# Substitutions in a minibinder against a TetR family regulator

The target is a TetR family transcriptional regulator from Micrococcales.

Target sequence: MGVARVISEAGVAKATLYAHFSSKEDLVRAYLERQAERSEREIDSLERRGVHGGLLIRAVFDLAAAAAAQDWYAGCCFIAAAAEHLDDSGGISRVLADQRQSLLQRFDRCLDDSDPRSRDRIARQLMALLDGAKIASLEEGASAFDAVIPLVDLLATGTALAAPAEELRL

Starting binder sequence: SEEEQKKEAAKAVEKIAKVFKSDPDNPEKVIAEIKEIFAKFPPNSKELEDFKEAMRKYLKEARKESGVSPLLINILLDILD

Predicted starting complex, target first:
């Protein structure tokens, strides 16, 4: 009863927020900003509960898989916005760039490698895996994430494993 | 009756669908219509849940149509969630 009422009131608040934009571009920018903030809060909440390092990197993938498992899942809004607004030189492009950079920096901070160039390379590899799994999930559903998880776990343990992957042994 | 309530939900969605089809790149009127329905009914009322279910069904089908922005559909689905 009370939780359901809060959900309905949140829906009215969202509708009110979106009803006042005079252009599609401003609406899309505001929506993307809200989604980026929501995503950041979810990751921050995990961190406050003690999820750190490679476990936090893995949790980011788990959050994306959980979203892809929802009945109403319609794809990643940031990927969709990038495709729809290729020529945007303003607010949408800035939100997309900021969201991407924020996540890259988060991955970098979670990696246990002292070399900043190595951390940047691995963070970009993780980002590519995340983007690829999100796109594949439109066809395959959330199980698309199962294919990348072993590589995510390998990359997330920091400096290359001493042996080439006892965790990858067949 | 349940049948009458579902007919009212379908009617509301049909009105909104007509508005959306007339200007699919400008969702302002559609969002305003959805807001009015949310304000009209108590949270978790049968009427509101019937409307949300019917509206989600419409939007999922509309997303498949060429010329419809998937991102705008996502925004509308987010409002219904």
């Amino acid at each position: 009863m009370g939780v359901a009422r809060v959900i309905s009131e949140a829906g009215v608040a969202k509708a009110t927020l979106y009803a006042h934009f005079s252009s599609k571009e401003d609406l899309v920018r505001a929506y993307l900003e809200r989604q980026a903030e929501r995503s950041e809060r979810e990751i921050d909440s995990l961190e406050r509960r003690g999820v750190h390092g490679g476990l936090l990197i893995r949790a980011v993938f788990d959050l994306a898989a959980a979203a892809a498992a929802q009945d109403w899942y319609a794809g990643c809004c940031f990927i969709a916005a990038a495709a729809e607004h290729l020529d945007d030189s303003g607010g949408i492009s800035r939100v997309l760039a900021d969201q991407r950079q924020s996540l890259l920096q988060r991955f970098d901070r979670c990696l246990d490698d002292s070399d900043p160039r190595s951390r940047d390379r691995i963070a970009r590899q993780l980002m590519a895996l995340l983007d690829g799994a999100k796109i594949a999930s439109l066809e395959e559903g959330a199980s698309a994430f199962d294919a990348v998880i072993p590589l995510v776990d390998l990359l997330a343990t920091g400096t290359a494993l001493a042996a080439p992957a006892e965790e990858l042994r067949l | 009756s349940e049948e009458e309530q579902k007919k009212e939900a379908a009617k509301a969605v049909e009105k909104i669908a007509k508005v959306f089809k007339s200007d699919p790149d400008n969702p302002e009127k559609v969002i305003a219509e959805i807001k009015e329905i949310f304000a009209k009914f108590p949270p978790n009322s049968k009427e509101l849940e019937d409307f949300k279910e019917a509206m989600r069904k419409y939007l999922k089908e509309a997303r498949k149509e060429s010329g419809v922005s998937p991102l705008l559909i996502n925004i509308l689905l987010d409002i219904l969630d």

All structures and outcomes below were predicted computationally, and none was measured.

## K35N and P43N

With K35N and P43N, predicted binding was unchanged, and the starting design was retained. In binder helix 2, K35 had packed against target A15 and T16, whereas the shorter asparagine reached only A15. Loop residue 43 largely withdrew from target S8, and binder N74 gained packing against target Y31.

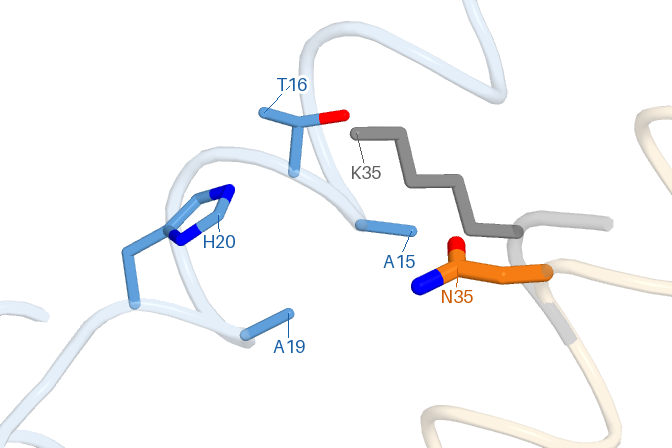
K35N near target A15 and T16, with the old side chain gray, the new one orange and target residues blue. Throughout, dashed lines are the polar contacts of just the one model drawn; the discussion ignores those that don't recur across predictions.

## P27R and K35S

Combining P27R with K35S was computed to be highly unfavorable. No reliable complex was obtained, and the pair was dropped. P27, in helix 2, had rested on target L27, a nonpolar surface that may suit a long, charged arginine poorly. The effect of shortening K35 could not be separated.

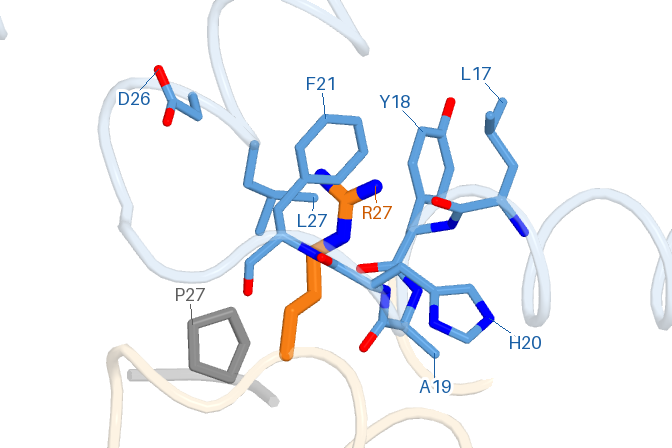
P27R overlaid on the earlier pose, near target Y18, F21 and L27.

## S69A and N74S

The design carrying S69A and N74S ranked far worse and could not be placed confidently on the target. Alanine lacks the hydroxyl through which binder S69 had hydrogen-bonded to target E84. N74 had only grazed target Y31, A74 and G75, so the lost bond is the likelier, though untested, cause.

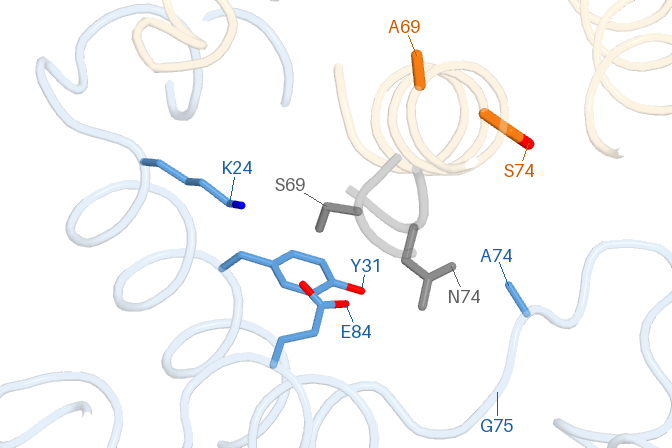
S69A and N74S overlaid on the earlier pose, near target Y31, G75 and E84.

## I79R

I79R was predicted to destabilize the complex. In helix 4, isoleucine had packed against target A15 and Y18, but arginine merely brushed target L27. The binder shifted, and its D78 lost bonds to target K14 and Y18. This nonpolar patch probably accommodates a large cation poorly.

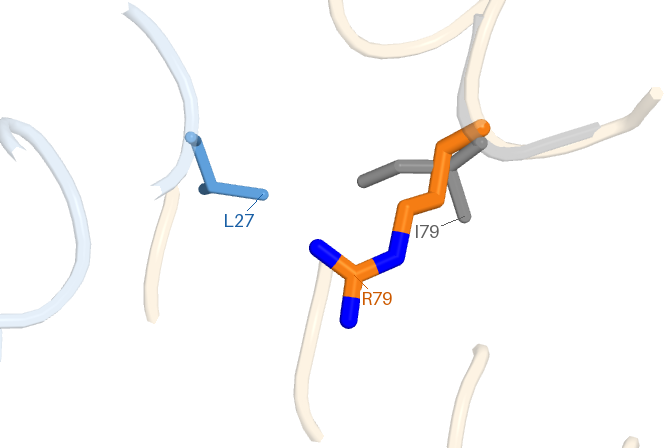
I79R near target L27, with the old binder overlaid on the new pose.

## E49Q and D81S

E49Q together with D81S improved predicted binding, and both were carried forward. The binder's terminal D81 had scarcely reached target I7 and K14, whereas serine hydrogen-bonded to K14. Binder I75 lost its packing against target L27. Position 49 made no lasting target contact in either form, so the new bond is a plausible explanation, although both substitutions also removed negative charge.

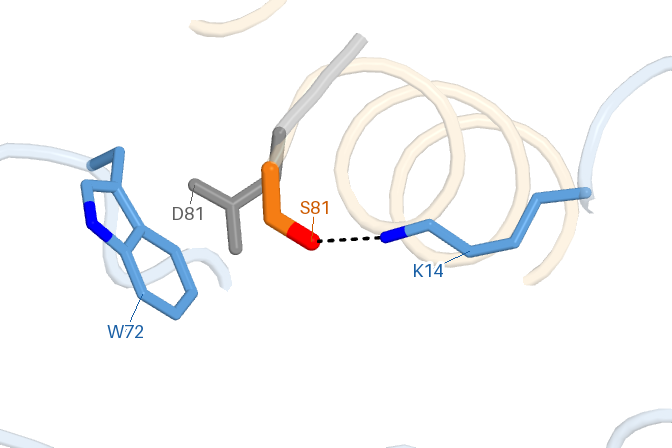
D81S near target K14 and W72.

## R63F

R63F ranked far worse than the best design so far and yielded no dependable pose. From helix 3, arginine had packed against target A74 and hydrogen-bonded to its backbone. A phenyl ring cannot donate that bond, which suggests that this target loop needs a polar partner.

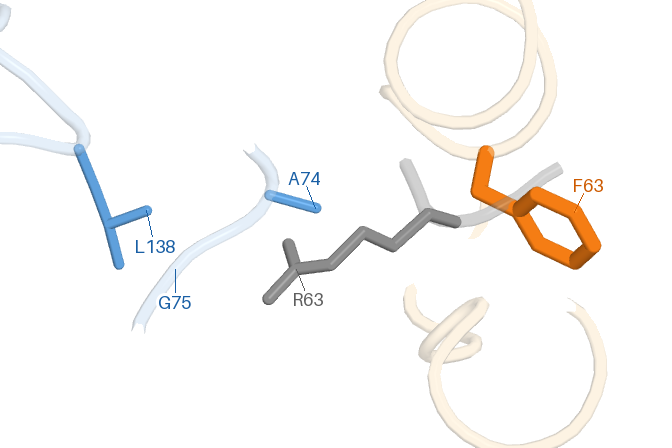
R63F near target A74, G75 and L138.

## D25P and L71A

D25P with L71A was predicted to destabilize the complex severely, leaving its arrangement uncertain. Binder D25 had formed a salt bridge with target K24, and L71 had nestled among target V28, Y31, C77 and A81. Proline removed the charge and alanine most of the hydrophobic bulk, so either could have been responsible.

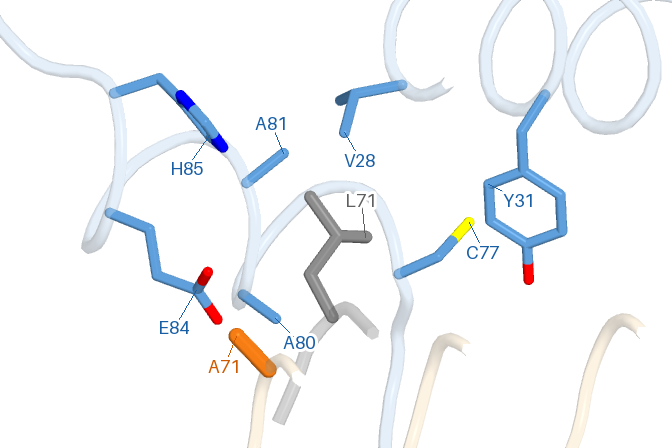
L71A overlaid on the earlier pose, near target V28, Y31, C77 and A81.

## E28M

E28M was computed to be favorable and joined the best design so far. Glutamate in helix 2 had only skimmed target F21, whereas methionine packed against target A19, S23 and L27. Binder I31 also gained contact with that leucine. The flexible, nonpolar side chain apparently covered this patch well enough to outweigh the loss of hydrogen bonds from binder K35 to target T16 and from binder D78 to target Y18.

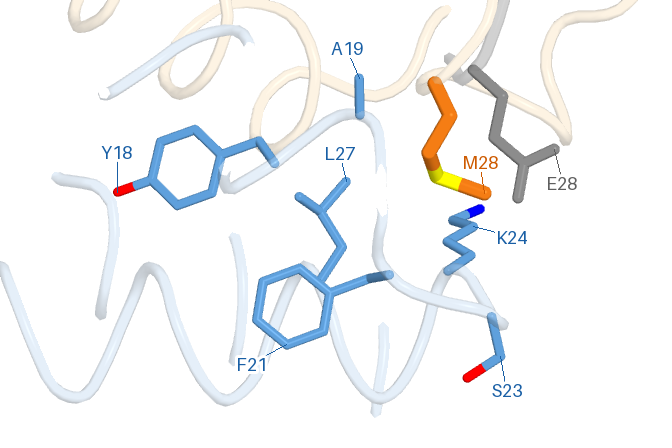
E28M near target A19, F21, S23 and L27.

## K35R

K35R left predicted binding essentially unchanged and was not adopted. Arginine, also long and positively charged, preserved the packing against target A15 and T16. Elsewhere, binder M28 gained contact with target K24, while binder L72 lost it and binder R63 lost contact with target L138.

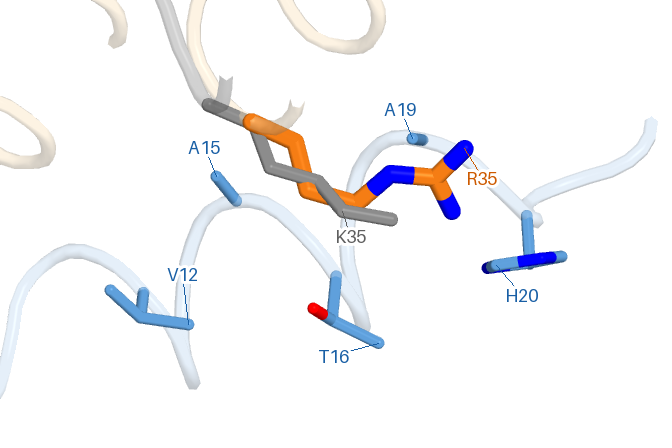
K35R near target A15 and T16.

## K35I

Predicted binding was reduced by K35I. Isoleucine still packed against target A15 and T16, but binder I31 lost contact with target Y18. Because arginine and, in a paired design, asparagine had been tolerated, the site may prefer a polar side chain.

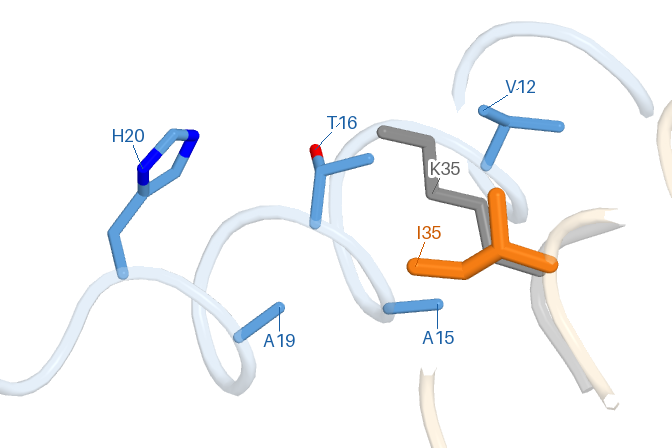
K35I near target V12, A15 and T16.

## R63H and I79P

The pairing of R63H and I79P was computed to be strongly unfavorable, and no credible pose emerged. Histidine may be too short to replace arginine against target L138 and the backbone of target A74. Proline could have distorted the end of helix 4, where I79 had met target A15 and Y18. Their contributions were not resolved.

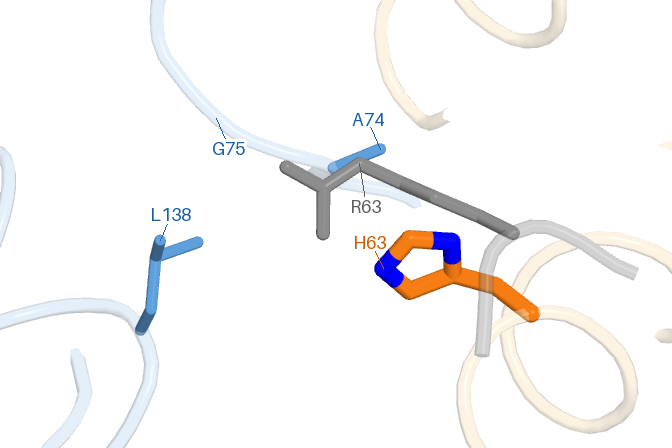
R63H near target A74, G75 and L138.

## D25E and P27A

The design with D25E and P27A ranked worse. The longer glutamate formed a salt bridge with target K24, which D25 only grazed in the best design so far. Alanine, however, gave up proline's packing against target K24 and L27. That loss probably outweighed the new bridge, though neither substitution was tested alone.

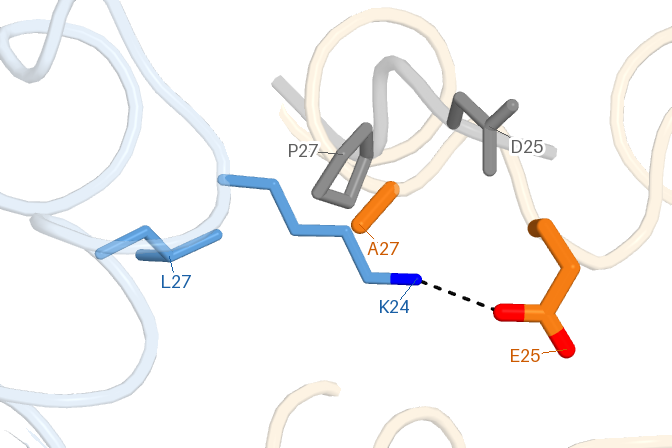
D25E and P27A near target K24 and L27.

## R56G and D78V

R56G and D78V together sharply reduced predicted binding. Glycine abandoned arginine's packing against target W72. Valine could not maintain the salt bridges from D78 to target K14 and R38, and lay against target E9, A13 and W72 instead. The binder shifted, pulling its I31 off target A15, Y18 and A19. Losing the acidic anchor probably contributed, although glycine may also have weakened helix 3.

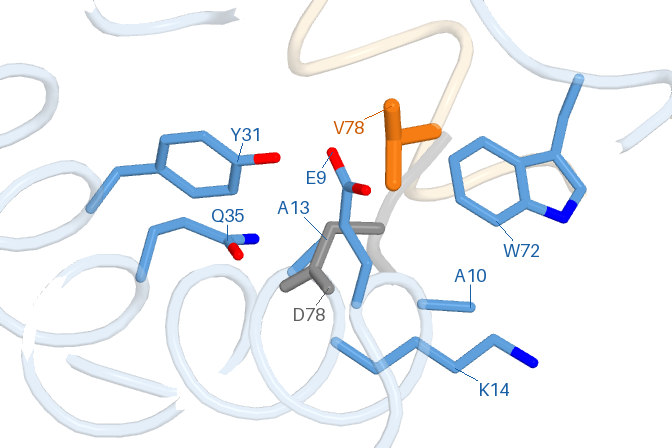
D78V near target E9, A13, K14 and W72.

## K35L and E47Q

K35L with E47Q was predicted to destabilize the complex. Leucine kept the contacts with target A15 and T16, but binder M28 lost its packing against target L27. Position 47 had no persistent target contact before or after. The result resembled K35I, again suggesting that a nonpolar residue suits position 35 poorly.

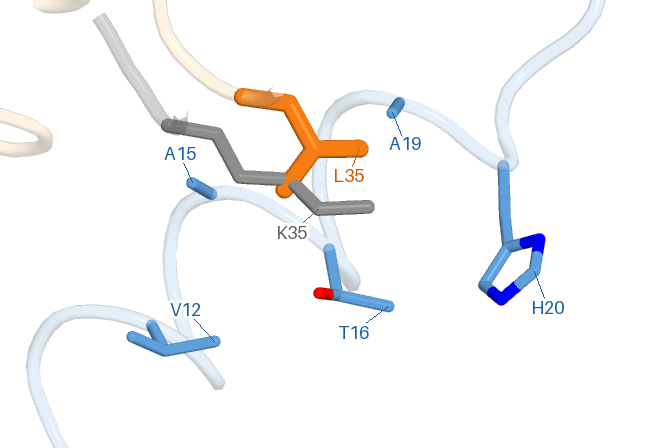
K35L near target A15, T16 and A19.

## L71I and I79V

L71I and I79V were jointly predicted to stabilize the complex, and both were kept. I71 preserved leucine's packing against target V28, Y31, C77 and A81 and its backbone hydrogen bond to target E84, and also packed against that glutamate. The smaller V79 still covered target A15 and Y18. Binder I75 regained contact with target L27, and binder D78 its hydrogen bond to target Y18. Together, the substitutions may have seated helix 4 more closely.

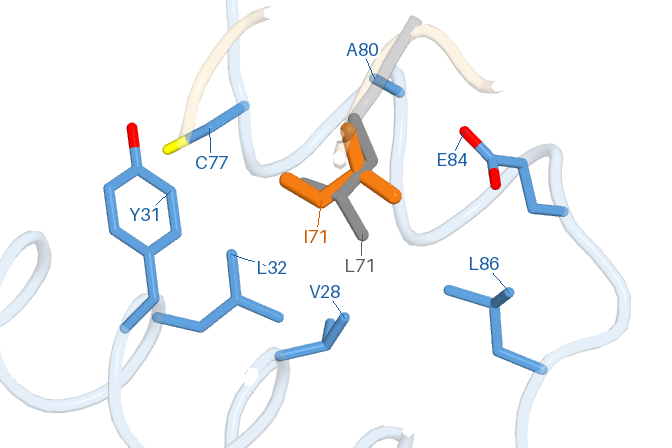
L71I near target V28, Y31, C77 and E84.

## P70N

P70N ranked about level with the best design so far and was not retained. At the start of helix 4, proline had made only glancing contact with target A80 and E84. Asparagine added a backbone hydrogen bond to E84, and the contacts do not explain why this brought no gain.

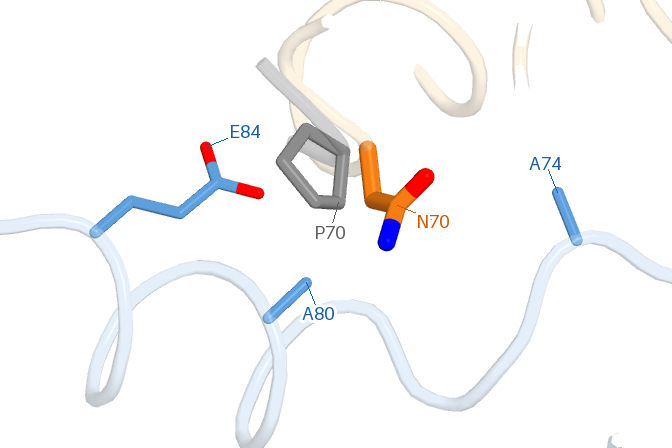
P70N near target A80 and E84.

## Final design and interface preferences

The best design overall carried E28M, E49Q, L71I, I79V and D81S. It ranked far better than the starting design, and its interface was predicted with confidence.

Final binder sequence: SEEEQKKEAAKAVEKIAKVFKSDPDNPMKVIAEIKEIFAKFPPNSKELQDFKEAMRKYLKEARKESGVSPILINILLDVLS

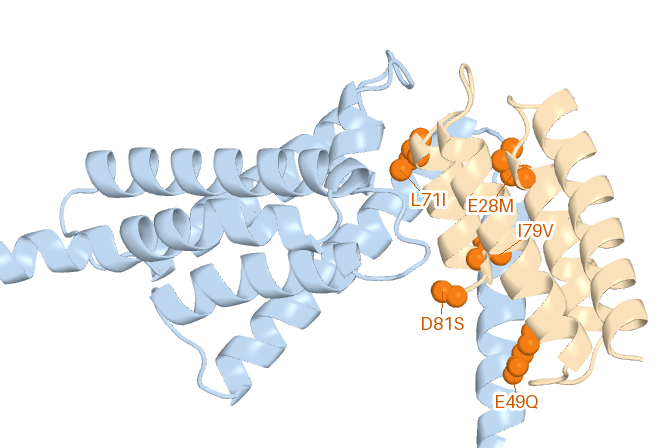
The final complex, with the target pale blue, the binder pale orange and substituted side chains as orange spheres.

The predictions favor a hydrophobic center built from binder helices 2 and 4. P27, M28 and I31 covered the surface around target Y18, A19 and L27, while I71, I75 and V79 supplied aliphatic packing from target A81 and Y31 across to A15. Methionine was preferred to glutamate at position 28.

Around this center, the predictions favor specific polar partners: an acid at 78 for target K14, R34 and R38, arginine at 63 for the target A74 backbone, and serines at 69 and 81 for target E84 and K14. Lysine or arginine suited position 35.

They disfavor arginine at 79, phenylalanine at 63 and branched nonpolar residues at 35. Replacing P27, S69 or D78, or truncating position 71, also appears risky, although that evidence came only from paired substitutions.